Designing a minibinder for a winged helix DNA-binding domain-containing protein

The target is a winged helix DNA-binding domain-containing protein from Microlunatus endophyticus.

Target sequence: MFEYVTLCGFPLDHETAAQALVEPARRMGADYSSDALDVLIDASHGYPYFLQEYGASIWDLAASSTFTVSDAKAAIEVGQAQLDAGFYPGRWDRATGTERRYTIAMAALTDPEPMTRAIADHLETTLSSVSGIRDELIKKRMIYSPERGRVAFTVPGMSEYIRRQTDTQSPGQTGQPRHAGP

Starting binder sequence: MSEIERLRDKIFDVLINPDLDREEKRKSLEEIFEEVKELARTGRVSAQELRFSFAVQFSVFPDLSKAFEELLDQ

All structures and binding outcomes here are computed predictions, and none comes from an assay.

Round 1. Q: What follows from changing the binder's L to F at position 15, in helix 1? A: The change is predicted to be harmless, and the starting design remains the incumbent. L15 rests against the target's F10, whereas the new ring only grazes C8 and F10. Nearby, binder I16 and R22 lose some packing, so the extra bulk seems to buy no closer fit.

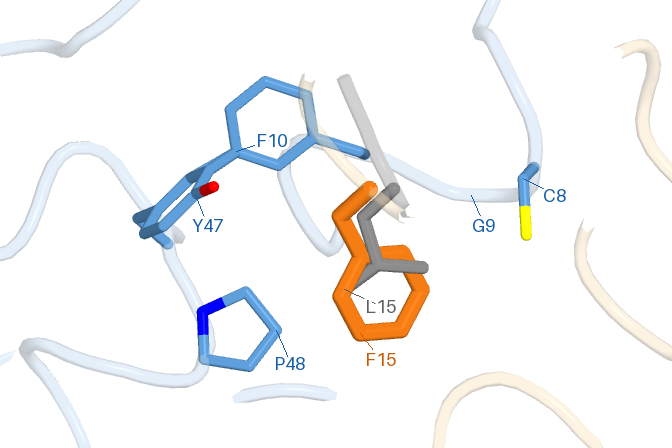
L to F at position 15 near the target's C8 and F10, with the old side chain gray, the new one orange and target residues blue. The close-ups each come from a single predicted structure, whose polar contacts are dashed; only those that persist from model to model count as bonds in the text.

Round 2. Q: How does the binder fare with R to L at position 51 and V to F at position 60, both in helix 3? A: It ranks worse, and the incumbent stays. R51 lies against the target's P24, while V60 fits among its F10, L12 and P48. The variant cannot be placed reliably. A ring may crowd the valine's space, but either change could be responsible.

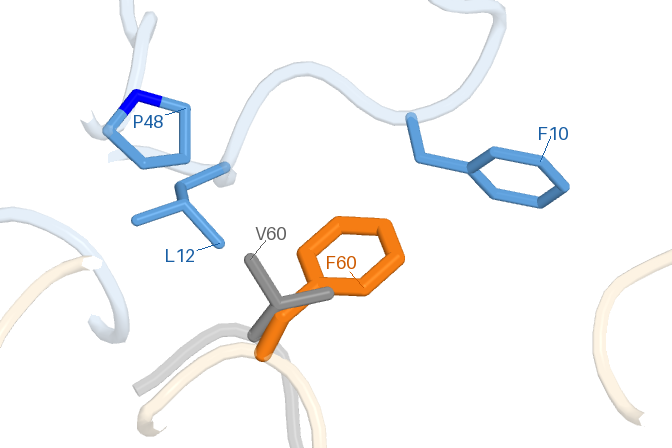
V to F at position 60, with the target's F10, L12 and P48.

Round 3. Q: What does D to V at position 9, in helix 1, do? A: Predicted affinity increases, making this the new incumbent. D9 forms salt bridges with the target's R91 and R94, whereas V9 leans on its Y49. Binder D13 still pairs with both arginines, so a nonpolar contact may be worth more here than a second acid. Packing around the target's F10 also rearranges.

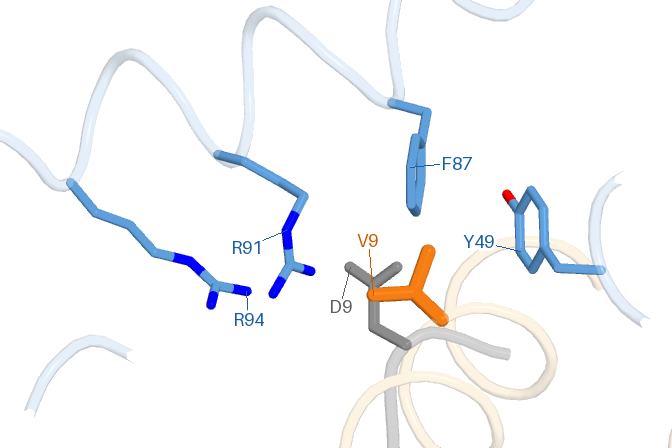
D to V at position 9, with the target's Y49, F87, R91 and R94.

Round 4. Q: What about R to V at position 8 with D to H at position 13, both in helix 1? A: The pair is predicted to be very harmful and is dropped. Binder R8 lies along the target's Y49, hydrogen bonds to its backbone and pairs with E53. Binder D13 pairs with R91 and R94. No dependable pose emerges, plausibly because two charged anchors go at once.

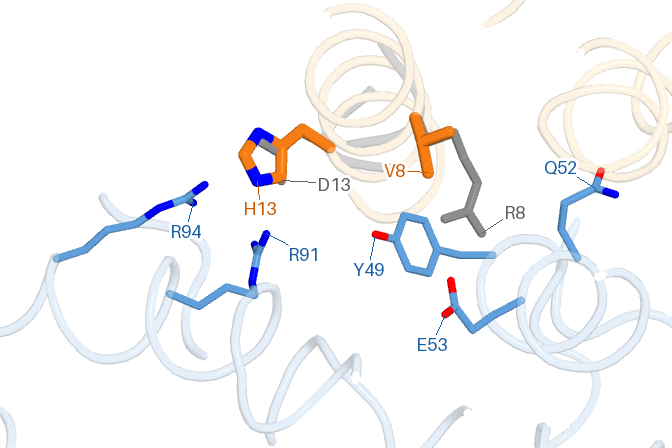
R to V at position 8 and D to H at position 13, laid onto the earlier pose beside the target's Y49, E53, R91 and R94.

Round 5. Q: Suppose the binder takes N to P at position 17, in a loop, and A to P at position 55, in helix 3? A: It ranks far worse, leaving the incumbent in place. N17 hydrogen bonds to the target's R141, and the backbone of A55 to its Q52. The variant's placement is uncertain. Proline has no backbone NH and tends to disrupt helices, though this round cannot say which proline matters.

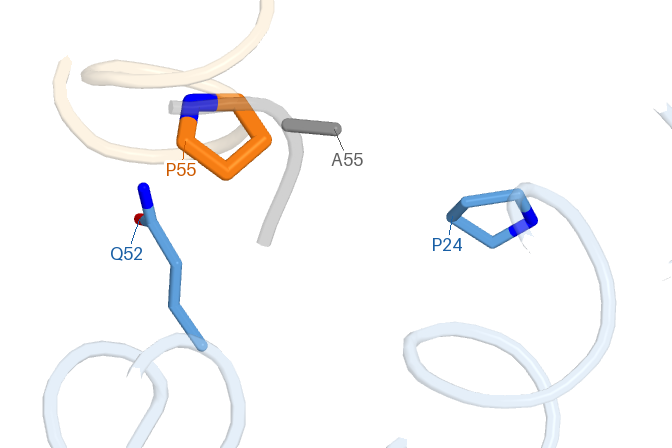
A to P at position 55, with the target's P24 and Q52.

Round 6. Q: Where do R to K at position 8 and V to F at position 9, in helix 1, leave the design? A: About level in the prediction, so neither is kept. K8 preserves the packing on the target's Y49 and the salt bridge to E53, but loses the hydrogen bond to Y49's backbone. F9 touches both Y49 and the target's F87. A loss and a gain may cancel, or both may be minor.

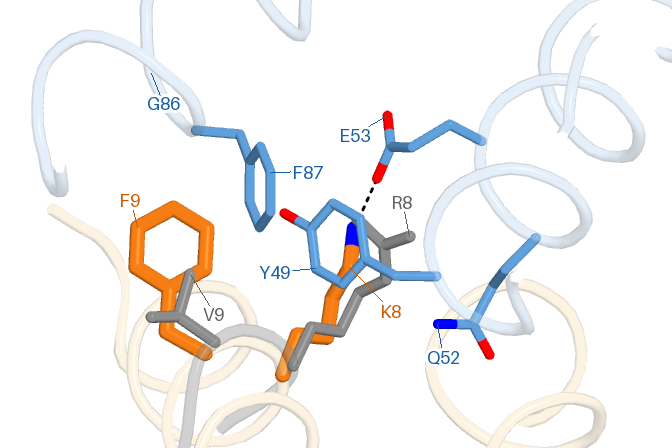
R to K at position 8 and V to F at position 9, with the target's Y49, E53 and F87.

Round 7. Q: What is the effect of Q to K at position 57, in helix 3? A: Predicted affinity decreases sharply, and the incumbent holds. Binder Q57 sits against the target's P48 and Y49, and with lysine there is no trustworthy pose. This largely nonpolar spot may accept a neutral amide more readily than a charge.

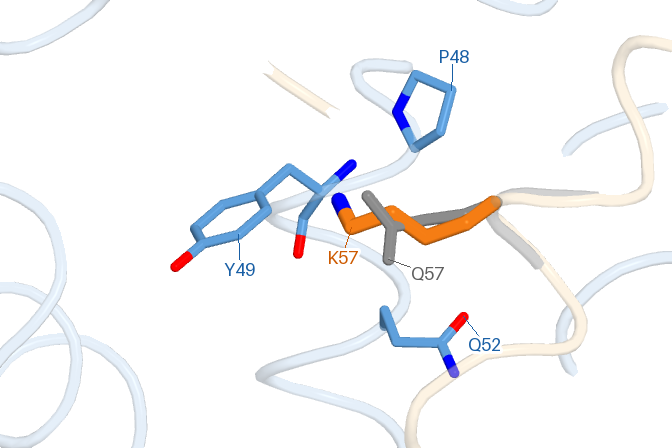
Q to K at position 57, with the target's P48, Y49 and Q52.

Round 8. Q: And V to F at position 56, also in helix 3? A: The variant comes out far behind in the prediction and is set aside. Binder V56 nestles among the target's A20, P48, L51 and Q52. The new design finds no convincing position on the target, which suggests that this pocket is too small for a ring.

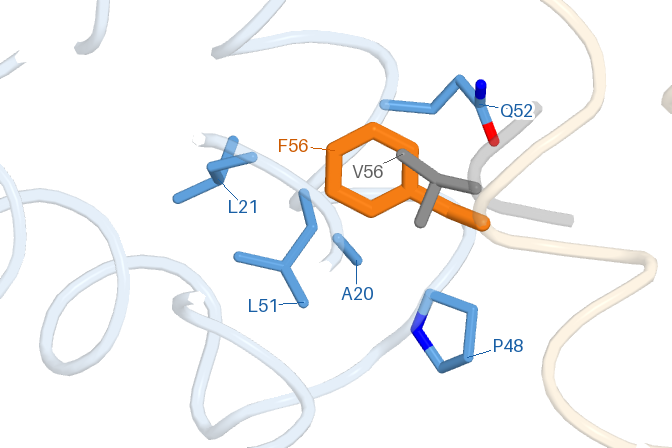
V to F at position 56, with the target's A20, P48, L51 and Q52.

Round 9. Q: What comes of P to L at position 18, in the loop, with Q to R at position 48, in helix 3? A: The design is predicted to bind better and becomes the incumbent. P18 has no lasting contact, but L18 reaches the target's Y144. Binder R48 lies against the target's M28, as the glutamine does. The new loop contact is a plausible cause, though neither change is tested alone.

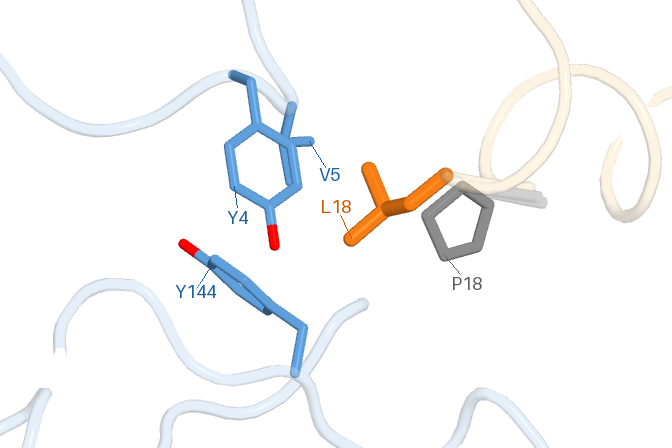
P to L at position 18, with the target's Y4, V5 and Y144.

Round 10. Q: How does N to K at position 17, in the same loop, compare? A: It is predicted to be harmful, so N17 stays. The asparagine both touches and hydrogen bonds to the target's R141. Lysine still touches it, but loses the bond and brings two positive charges together. The neutral amide seems the better partner.

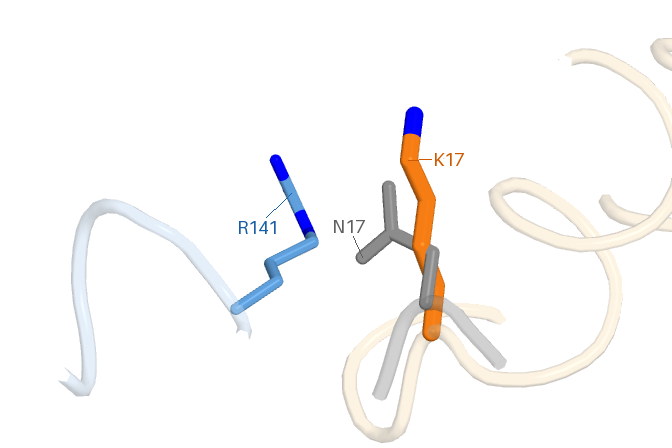
N to K at position 17, with the target's R141.

Round 11. Q: What happens with R to T at position 8, in helix 1, and E to K at position 69, in helix 4? A: The design ranks far worse, and both are discarded. T8 still meets the target's Y49, but loses the bond to its backbone and the salt bridge to E53. K69 pairs with the target's E23 in place of E69's packing and salt bridge with R27. The new pairing apparently cannot offset the combined losses.

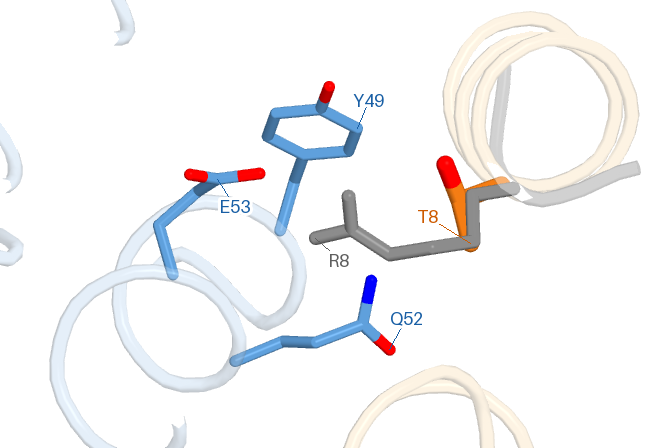
R to T at position 8, with the target's Y49, Q52 and E53.

Round 12. Q: What of R to W at position 8, in helix 1, with F to H at position 54, in helix 3? A: The variant is predicted to bind much worse and is not kept. Its pose is unresolved. Tryptophan cannot replace R8's salt bridge to the target's E53. Binder F54 contacts the target's Q52 through its backbone, so histidine might instead disturb the binder's own packing. The two effects cannot be separated.

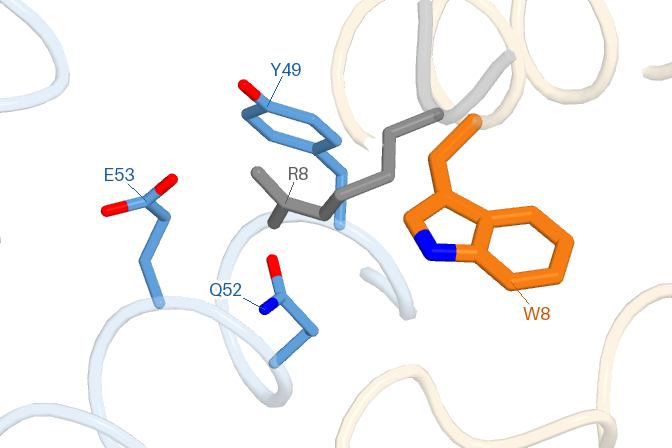
R to W at position 8, with the target's Y49, Q52 and E53.

Round 13. Q: How do L to I at position 18 and D to F at position 19, both in the loop, turn out? A: They come out behind in the prediction, and the incumbent stands. I18 lacks the leucine's contact with the target's Y144, and F19 trades a salt bridge with R141 for packing on the target's G9 and F10. The binder shifts, gaining some packing but losing R8's bond to the target's Y49 backbone and D73's salt bridge with its R27. The lost polar links may outweigh the gains.

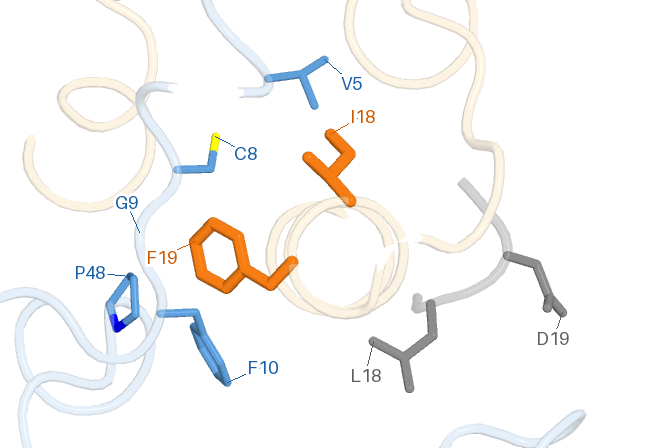
L to I at position 18 and D to F at position 19, with the old binder laid onto the new pose near the target's G9 and F10.

Round 14. Q: What does the prediction make of F to L at position 52, in helix 3? A: The change is predicted to be helpful and is carried forward. F52 rests on the target's W59, while L52 touches M28, A56 and W59 and keeps the backbone bond to Q52. Binder R51 also gains contact with the target's R27 and M28. The smaller side chain probably lets the helix settle more snugly.

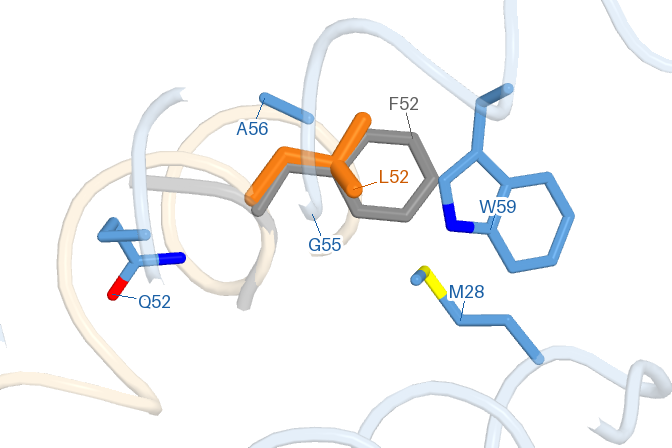
F to L at position 52, with the target's M28, A56 and W59.

Round 15. Q: What results from L to K at position 18, in the loop, and R to A at position 22, in helix 2? A: The design ranks better and takes over as incumbent. L18 by now touches the target's V5, L7 and Y144, of which K18 keeps only Y144. A22 gives up the arginine's hydrogen bond to the backbone of the target's C8 and just brushes L7. These thinner contacts do not explain the gain, and neither change can be credited alone.

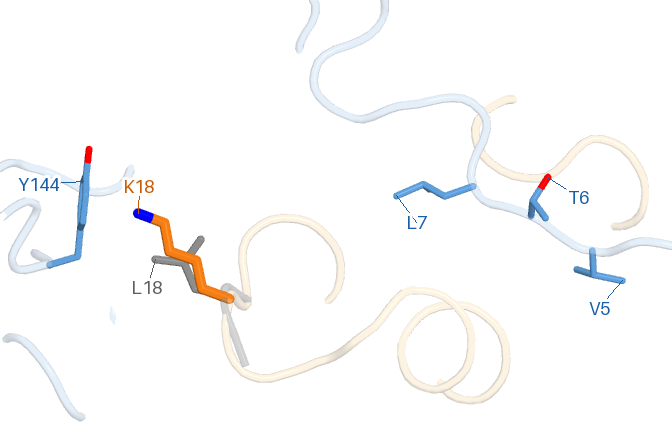
L to K at position 18, with the target's V5, L7 and Y144.

Round 16. Q: What does E to Q at position 30, in helix 2, bring? A: Predicted affinity is about unchanged, and the incumbent remains. Neither side chain makes a persistent contact with the target, which probably explains why removing the charge matters so little.

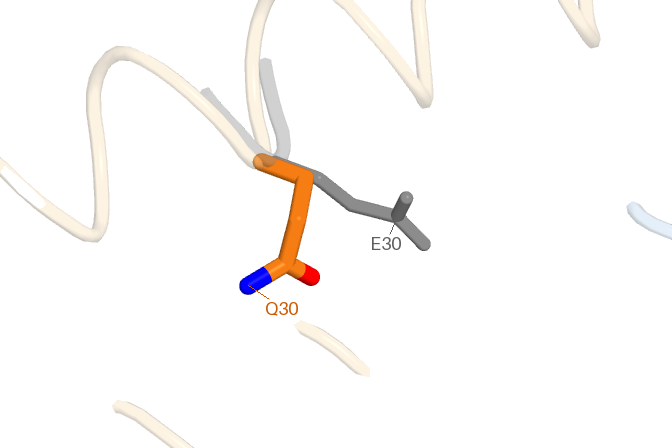
E to Q at position 30, with no target residue close enough to draw.

Round 17. Q: How does the binder respond to N to D at position 17, in the loop? A: It is predicted to bind worse, so the change is dropped. D17 forms a salt bridge with the target's R141, replacing the asparagine's hydrogen bond and packing. Binder D19 already pairs with that arginine, so a second acid may add little. Both charges tried here fall behind the neutral amide.

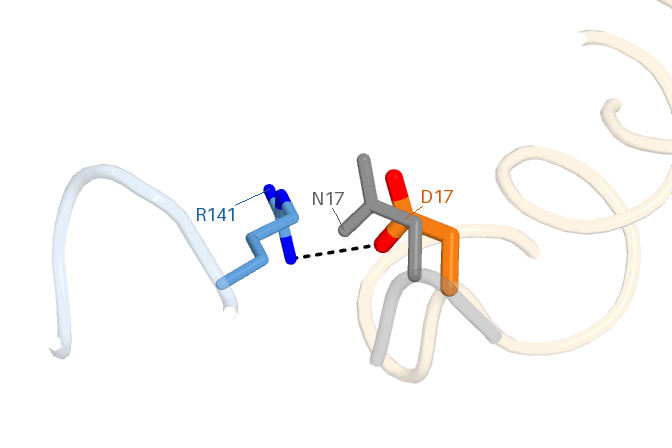
N to D at position 17, with the target's R141.

The best design is the incumbent from round 15. It carries V9, K18, A22, R48 and L52, has a confidently modelled interface and ranks far better than the start.

Final binder sequence: MSEIERLRVKIFDVLINKDLDAEEKRKSLEEIFEEVKELARTGRVSARELRLSFAVQFSVFPDLSKAFEELLDQ

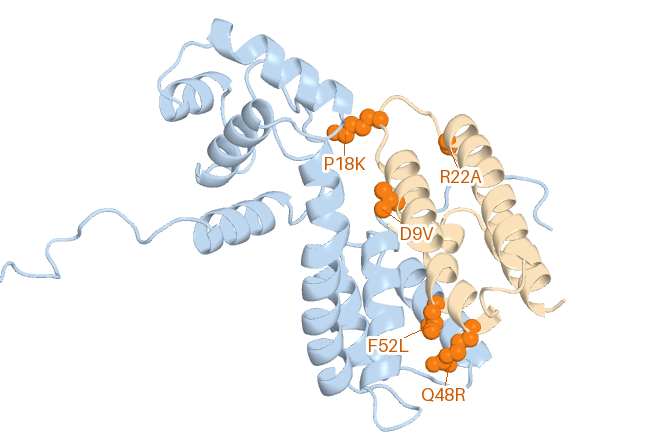
The final complex, with the target pale blue, the binder pale orange and side chains that differ from the start as orange spheres.

In binder helix 1, the predictions favor nonpolar V9 and F12 against the target's Y49, with F12 also reaching Y47, F87 and V155, and L15 and I16 against the target's F10. They favor keeping a long, positive side chain at position 8 for the target's E53, and an acid at 13 for its R91 and R94, though the evidence comes from paired changes.

In helix 3, they favor leucine at 52 beside the target's M28 and W59, compact valines at 56 and 60 and neutral Q57 around its P48, and a backbone free to bond with its Q52. The retained binder residues N17 and D19 serve the target's R141, while E69 and D73 serve its R27.

The predictions argue against a ring at binder position 56, lysine at 57 and either charge at 17. Less certainly, they argue against prolines at 17 and 55, phenylalanine at 19 or 60, and reversing the charge at 69.